# Varying a minibinder against a Methylovorus nuclease

The surface this binder covers is a helical stretch of the target and the loops on either side of it. One end is largely polar, while the other displays several aromatic side chains. The target is a nuclease (SNase domain protein) from Methylovorus, and the binder is a two-helix protein of 67 residues.

Target sequence: MFALPPIRFVLPWLCCLALTAHADVSGKVVYIADGDTLTVKTSDNLKYKVRLQGIDAPEQAQAFGNKAKQALAECARGKEAMIESQETDQYGRLLGKVWVDGTDCNLRQLTLGLAWHYKHFAREQTEADRVTYAAAEHAARDEKHGLWADANPTAPWDFRQQENLQKTQDAFKQQWMMHNHRFR

Starting binder: SEFMSDEEELEYLRDFLRKAEEYLNKIRRALRNSEGLTESLIRSLEEAEEFIEELIREVRREIRRVQ

A model of the two together, with the target as the first chain:
Amino acid sequence: MFALPPIRFVLPWLCCLALTAHADVSGKVVYIADGDTLTVKTSDNLKYKVRLQGIDAPEQAQAFGNKAKQALAECARGKEAMIESQETDQYGRLLGKVWVDGTDCNLRQLTLGLAWHYKHFAREQTEADRVTYAAAEHAARDEKHGLWADANPTAPWDFRQQENLQKTQDAFKQQWMMHNHRFR
Amino acid sequence: SEFMSDEEELEYLRDFLRKAEEYLNKIRRALRNSEGLTESLIRSLEEAEEFIEELIREVRREIRRVQ
């Protein structure tokens, strides 16, 4: 596991870009945050938060959120994982595929109907992975696995946007109510 | 204290109005660029637009009252 130190070359630096892709990371999965996020600890005790590439699992407050988390834990928790990654996101998370004992845990979430293969998350995938993941999601939809048993499941990206809209609306309501109590 | 002068109330209301108008503009931009959004999200944006438009009208009425 390595990141290039940003200051080891002459700096101004900076500007580079030498930090584009990381080598594959291996370590023990010590924490499952939800159905598409986990933490690995390397042999040198560094922790990496990993976002499972190509999928979007239901949020914790969403239907099937706990089941998606449990399924990822069954695949990976406490086990040695290899993280196939080409990039880190703006929050320092590795974006990649999680391999445990020859199992692609990302793909497994789709096969079980516990995640979505969303086109905005597919851009960084290889063509082979895009085809494989799309087929797995399609099959889970057809067989009504997991979340696909619901006639009208809410996608996680829609759920997040709707929550953000409601949160902002509630903040405006609360602030307006505070004004009314002060001045009426 | 909990009680403010008319000038302090106007400053508060104008700031609140500015924030609400910025939010309305964001909602309207999202609706104009709605290709690819689900019908459920579009409905949520429309509901948010209606809410914030009504709130802006209320805030503008209060600004006129205090002036």

All structures and shifts in binding described here are computed, not measured. Each trial modifies the current lead, initially the starting binder, and its changes carry forward only if it becomes the new lead. Residues numbered above 150 belong to the target, and all others named belong to the binder.

## Trial 1: E9Y/E58D

What is the expected binding outcome of E9Y/E58D?

Prediction: Probably unchanged binding.

In the binder's first helix, Glu9 hydrogen-bonds to target His179 and rests on Phe183, whereas Tyr9 only grazes His179 and Asn180. In the second helix, the shorter Asp58 still touches Trp176 but loses the hydrogen bond to it. Neither bond appears essential here.

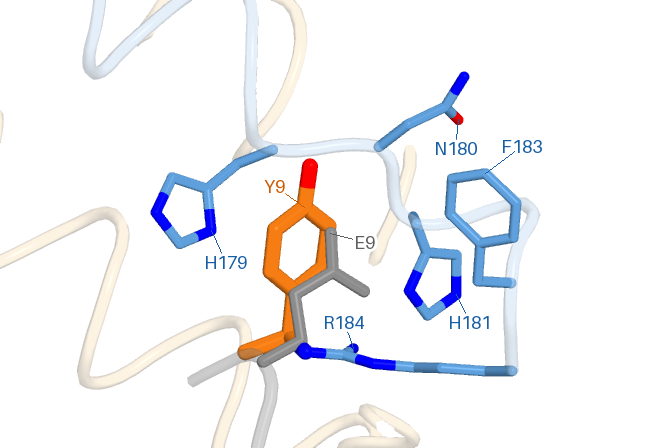
E9Y near His179 and Phe183, with the old side chain gray, the new one orange and target residues blue. The close-ups each come from a single predicted structure, whose polar contacts are dashed; the text follows the consensus of the predictions, so the two can differ.

## Trial 2: E2K/E58D

Would E2K/E58D make the binder better?

Prediction: Probably not; it looks unchanged.

Position 2, in the binder's opening loop, only brushes target Arg182 with either charge. Asp58 again gives up the hydrogen bond to Trp176, further suggesting that it is dispensable.

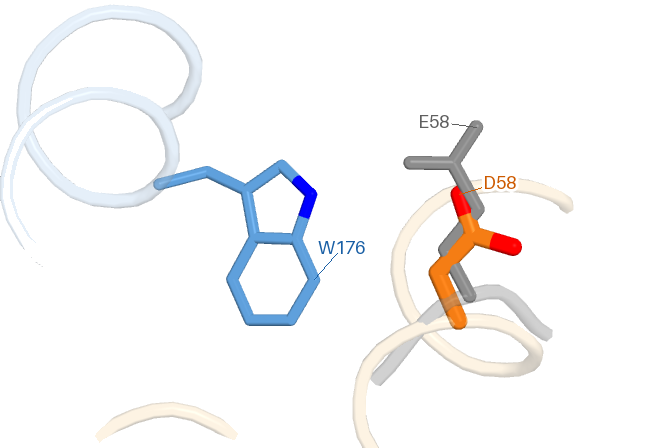
E58D beside target Trp176.

## Trial 3: T38S/I52F

If T38S/I52F went into the binder, would the complex be more or less stable?

Prediction: More stable. This becomes the current lead.

In the second helix, Ile52 touches target Phe172, while the larger Phe52 reaches Gln169 too. In the connecting loop, Ser38 keeps threonine's hydrogen bond to Asp158 with less packing. Binder Ala48 gains contact with Gln169, although Tyr23 and Phe51 leave Phe172. The new ring may fill the interface better, but neither change is tested alone.

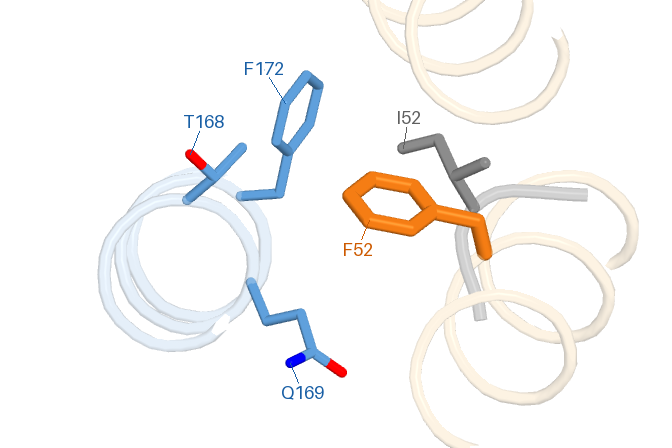
I52F beside target Thr168, Gln169 and Phe172.

## Trial 4: F52N/E62L

How is F52N/E62L expected to affect binding?

Prediction: Probably greatly diminished binding.

Asn52 hydrogen-bonds to target Gln169 but abandons Phe172. Farther along the helix, Leu62 keeps Trp176 and trades His179 for Phe183. Binder Leu55 also leaves Phe172, and Ser38 and Glu58 lose hydrogen bonds. A small polar group is plausibly a poor substitute for aromatic packing, though either change may contribute.

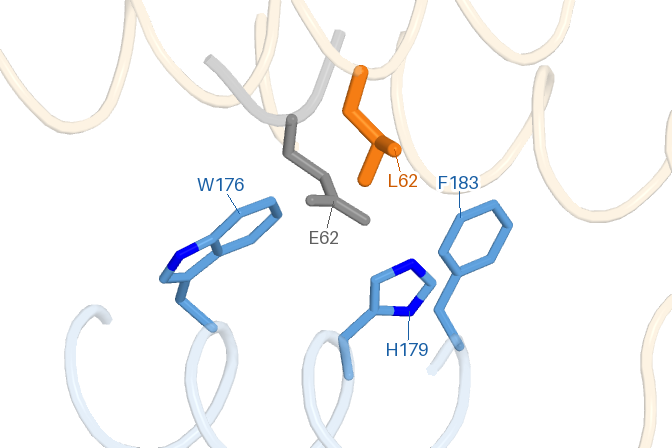
E62L near target Trp176, His179 and Phe183.

## Trial 5: E9F/L41M

Would E9F/L41M improve the binder?

Prediction: Probably not; it looks about the same.

Phe9 lies against target Arg182, giving up glutamate's contacts with His179 and Phe183. Early in the second helix, Met41 keeps leucine's contact with Gln161 and adds Gln162. Methionine may be tolerated because it is similarly nonpolar.

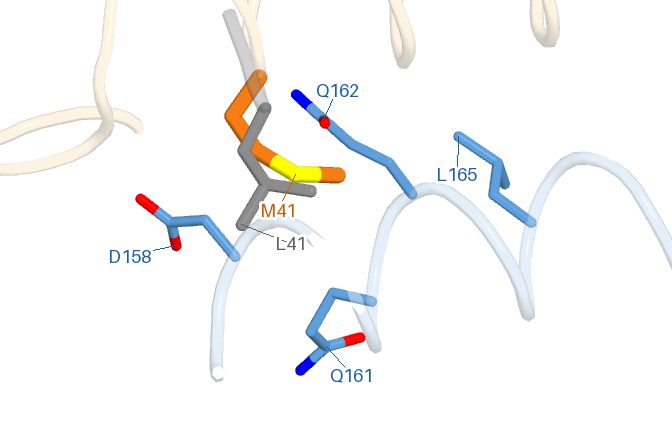
L41M near target Asp158, Gln161, Gln162 and Leu165.

## Trial 6: Y12N/S44I

With Y12N/S44I, would the complex be more or less stable?

Prediction: Less stable.

Tyr12, in the first helix, rests on target His179, but Asn12 finds no lasting partner. In the second helix, Ile44 packs against Gln162 and Leu165, which serine only skims. The cost could come from losing the ring, from added bulk at position 44, or both.

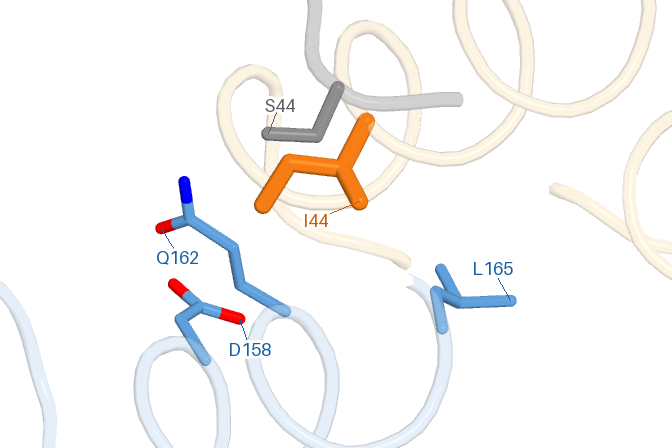
S44I near target Asp158, Gln162 and Leu165.

## Trial 7: S40Y/F51I

What is the expected binding outcome of S40Y/F51I?

Prediction: Probably unchanged binding.

Both sites lie in the second helix. Tyr40 replaces serine's hydrogen bond to target Gln162 with packing across Thr154, Asp158 and Gln162. The smaller Ile51 keeps Lys173 but loses Gln169. Gains and losses may balance.

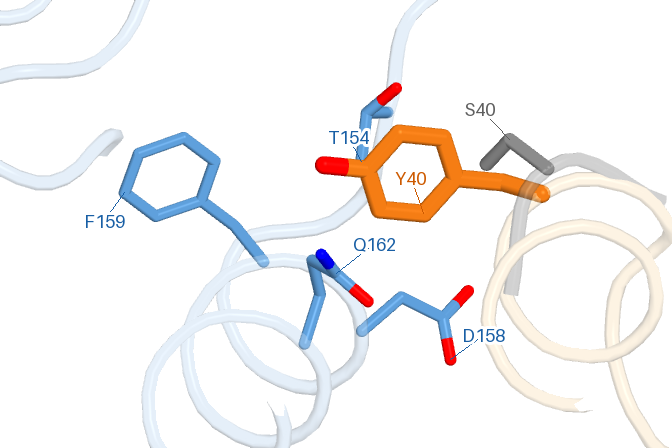
S40Y near target Thr154, Asp158 and Gln162.

## Trial 8: F16Y/L55V

Would F16Y/L55V make the binder better?

Prediction: Probably not; it looks unchanged.

In the first helix, Tyr16 preserves the ring contacts with target Phe172, Gln175 and Trp176 and adds a hydrogen bond to the Phe172 backbone. In the second, shortening Leu55 to valine removes its packing against Phe172 and Trp176. These effects may cancel, or both may be small.

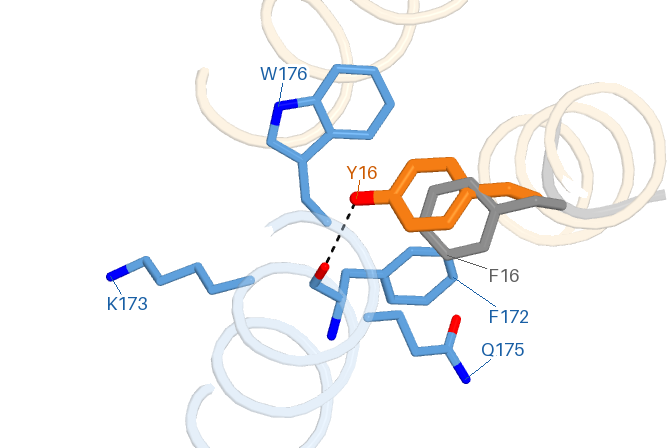
F16Y beside target Phe172, Gln175 and Trp176.

## Trial 9: E35G/L37K

If E35G/L37K went into the binder, would the complex be more or less stable?

Prediction: Much more stable. This becomes the current lead, retaining T38S/I52F.

Neither loop position has a steady target contact beforehand, and afterward Lys37 merely brushes Asp158. The new contacts come from binder Ser38, which packs against Thr154, hydrogen-bonds to the Ala155 backbone and bonds to Asp158 through its own backbone. Glycine's flexibility may let the loop settle, and a more positive loop may suit Asp158, but the two contributions cannot be separated.

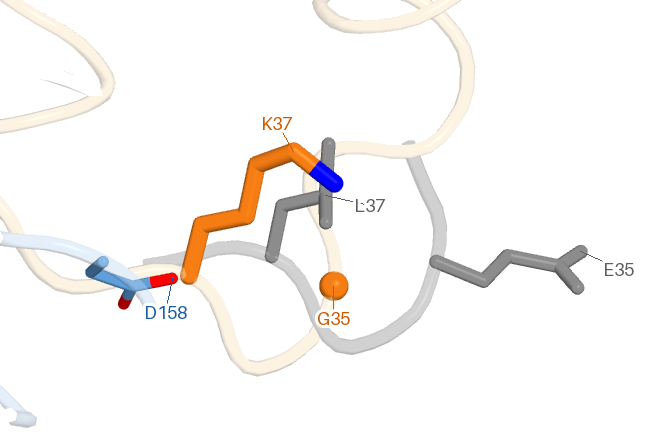
E35G/L37K with target Asp158.

## Trial 10: E9Y/S44L

How is E9Y/S44L expected to affect binding?

Prediction: Probably greatly diminished binding.

Tyr9 preserves the hydrogen bond to target His179 and the contact with Phe183. Leu44 presses on Gln162, which serine only grazes. Meanwhile, binder Ser38 loses Thr154 and Ala155, and Leu13 loses His179. Since E9Y is tolerated in trial 1, leucine may be unsettling the loop, although that comparison involves a different lead.

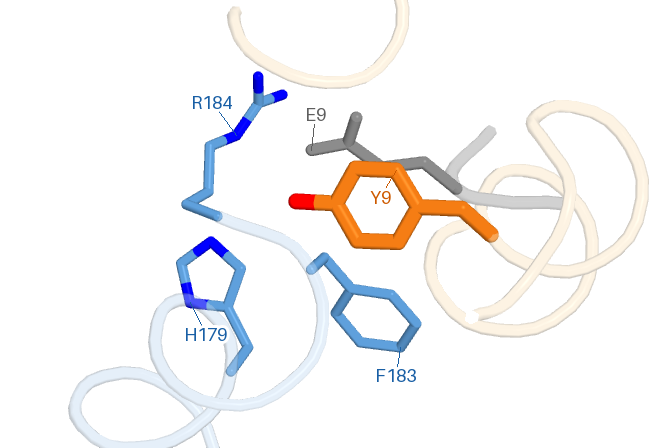
E9Y near target His179, Phe183 and Arg184.

## Trial 11: S44T/A48H

Would S44T/A48H improve the binder?

Prediction: Probably not; it looks about the same.

Thr44, only slightly larger than serine, settles against target Gln162. One turn along, His48 keeps alanine's contacts with Leu165 and Gln169 and adds packing and a hydrogen bond with Gln166. Binder Ile27 loses Leu165. Extra contacts need not bring a net gain.

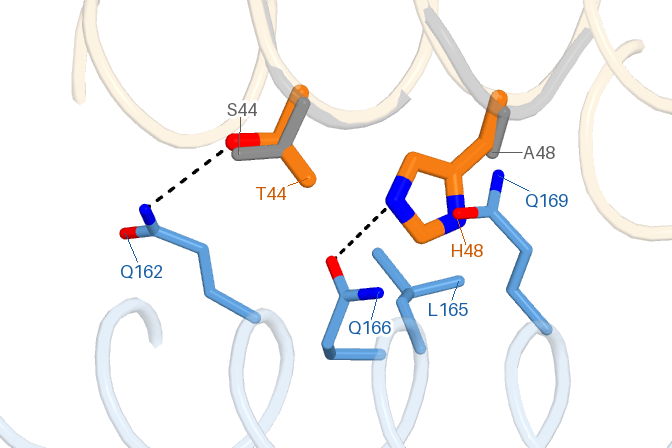
S44T/A48H beside target Gln162, Leu165, Gln166 and Gln169.

## Trial 12: L13S/Y23V

With L13S/Y23V, would the complex be more or less stable?

Prediction: About equally stable.

Two side chains in the first helix shrink. Ser13 keeps target Trp176 but loses His179, while Val23 keeps Thr168 and exchanges Leu165 for Phe172. Neither position seems to need its original bulk.

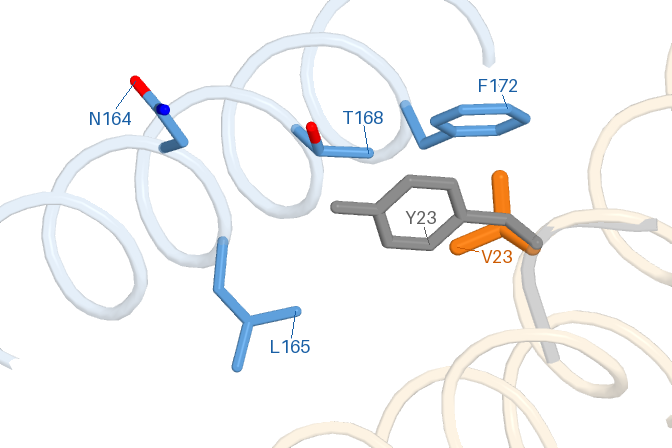
Y23V near target Leu165, Thr168 and Phe172.

## Trial 13: Y23I/E62K

What is the expected binding outcome of Y23I/E62K?

Prediction: Probably unchanged binding.

Like valine, Ile23 shifts from target Leu165 to Phe172. Lys62 stays on Trp176 but loses glutamate's contact with His179 and its salt bridge to Arg184. That bridge may be worth little, as is common where water competes for charged groups.

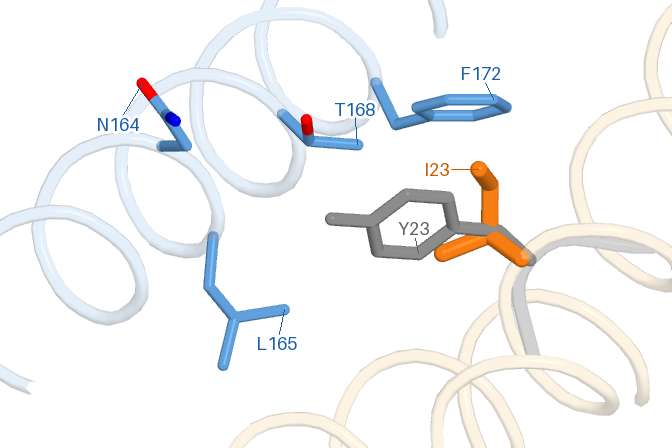
Y23I near target Leu165, Thr168 and Phe172.

## Trial 14: Y23L/E39T

Would Y23L/E39T make the binder better?

Prediction: Probably not; it looks unchanged.

Leu23 also keeps target Thr168 and swaps Leu165 for Phe172. At the start of the second helix, position 39 hardly reaches Asn152 as either glutamate or threonine, so there seems little to lose.

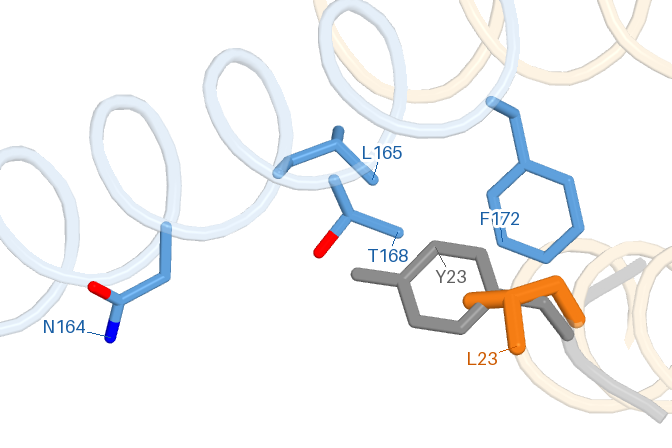
Y23L near target Leu165, Thr168 and Phe172.

## Trial 15: K19Y/S38H

If K19Y/S38H went into the binder, would the complex be more or less stable?

Prediction: Less stable.

In the first helix, Tyr19 touches target Phe172 as lysine does. His38 gains hydrogen bonds to Asn152 and Thr154 but loses serine's side-chain bonds to Ala155 and Asp158. Binder Ser40 and Leu41 each lose a hydrogen bond, and Glu62 loses its salt bridge. The ring may fit this loop less well than serine, though Tyr19 could contribute.

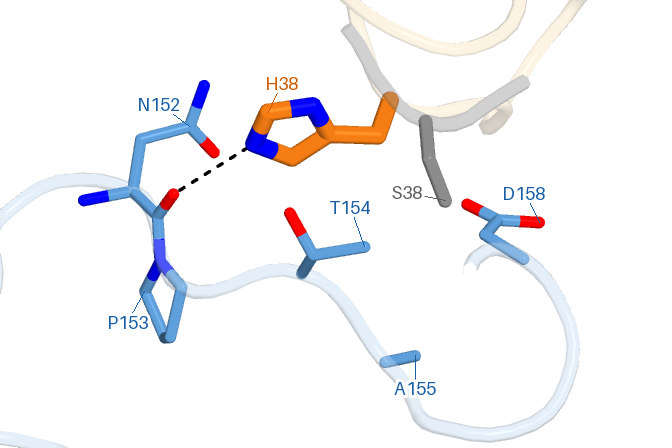
S38H beside target Asn152, Thr154, Ala155 and Asp158.

## Trial 16: L13R/Y23A

How is L13R/Y23A expected to affect binding?

Prediction: Probably unchanged binding.

Arg13 keeps target Trp176 and loses His179. Ala23 gives up Leu165 and Thr168 and touches Phe172 instead. Position 13 appears to accept a charge, and position 23 to manage with just a methyl group.

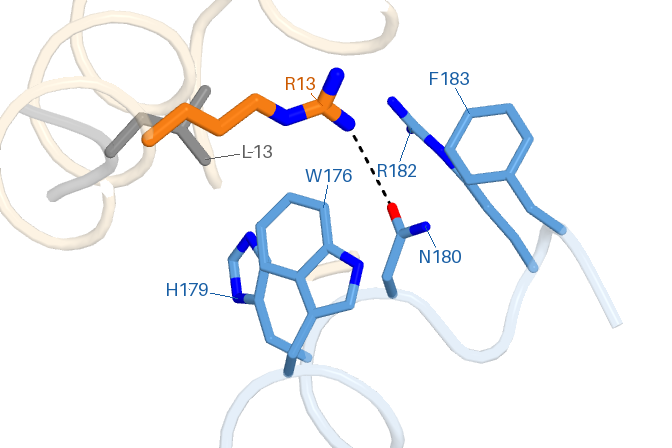
L13R near target Trp176, His179 and Phe183.

## Trial 17: Y12F/F16P

Would Y12F/F16P improve the binder?

Prediction: Probably not; it looks about the same.

Phe12 keeps a ring against target His179 and adds Phe183. Pro16 retains Gln175 but loses Phe172 and Trp176. The contacts do not readily explain this tolerance, especially as proline usually disrupts helices.

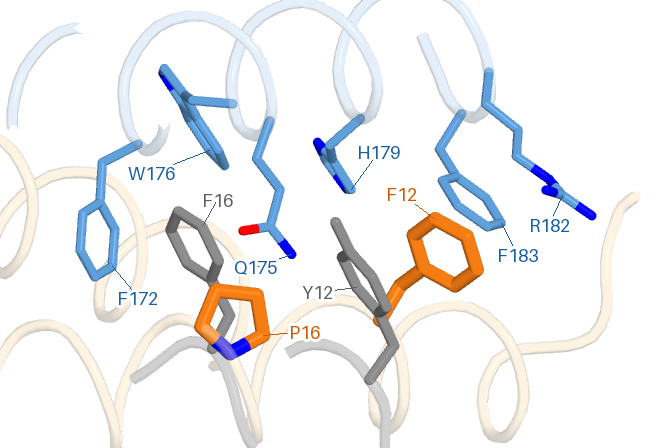
Y12F/F16P near target Phe172, Gln175, Trp176, His179 and Phe183.

## Trial 18: L13W/L41R

With L13W/L41R, would the complex be more or less stable?

Prediction: Much less stable.

Trp13 touches target Trp176 and His179, as leucine does. Arg41 gains a salt bridge to Asp158 and a hydrogen bond to Gln161 but loses Gln162. Elsewhere, binder Met4 loses Phe183, Glu9 its bond to His179, and Ser38 its contact with Thr154. New contacts form with His181, but binder Arg61 approaches the like-charged Arg182. Either larger side chain may shift the binder enough to outweigh the new bonds.

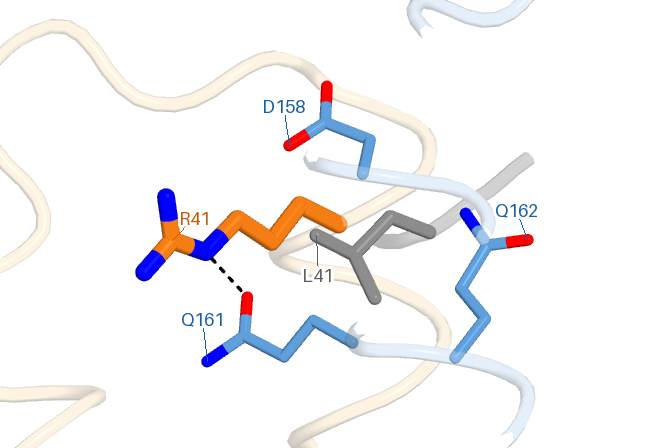
L41R beside target Asp158, Gln161 and Gln162.

## The resulting design

The best design overall comes from trial 9 and carries E35G/L37K/T38S/I52F. It is predicted to bind far better than the start, with a confidently modelled interface.

Final sequence: SEFMSDEEELEYLRDFLRKAEEYLNKIRRALRNSGGKSESLIRSLEEAEEFFEELIREVRREIRRVQ

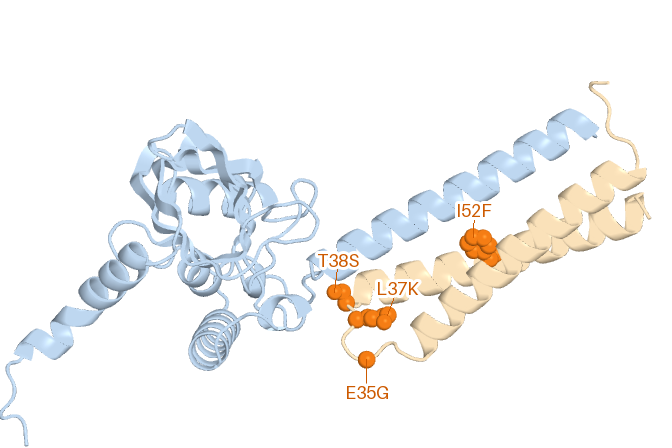
The whole final complex, with the target pale blue, the binder pale orange and side chains that differ from the start as orange spheres.

## What this target wants from a binder

At the target's polar end, the predictions favor a closely fitted binder loop, with small, hydrogen-bonding Ser38 against Thr154, Ala155 and Asp158, preceded by flexible Gly35 and positive Lys37. Along the target helix, they favor nonpolar leucine or methionine at position 41, small serine or threonine at 44, an aromatic ring at 52 against Gln169 and Phe172, and another at 12 against His179. Phe16 and Leu55 cover Phe172 and Trp176, though each is replaceable in the combinations tried. Position 23 accepts nonpolar side chains of many sizes.

The predictions disfavor designs with asparagine at 12 or 52, histidine at 38, arginine at 41, or leucine or isoleucine at 44. Because the changes come in pairs, each assignment is an inference. Taken together, they favor preserving the loop's fit and the aromatic packing over adding a bond that disturbs either.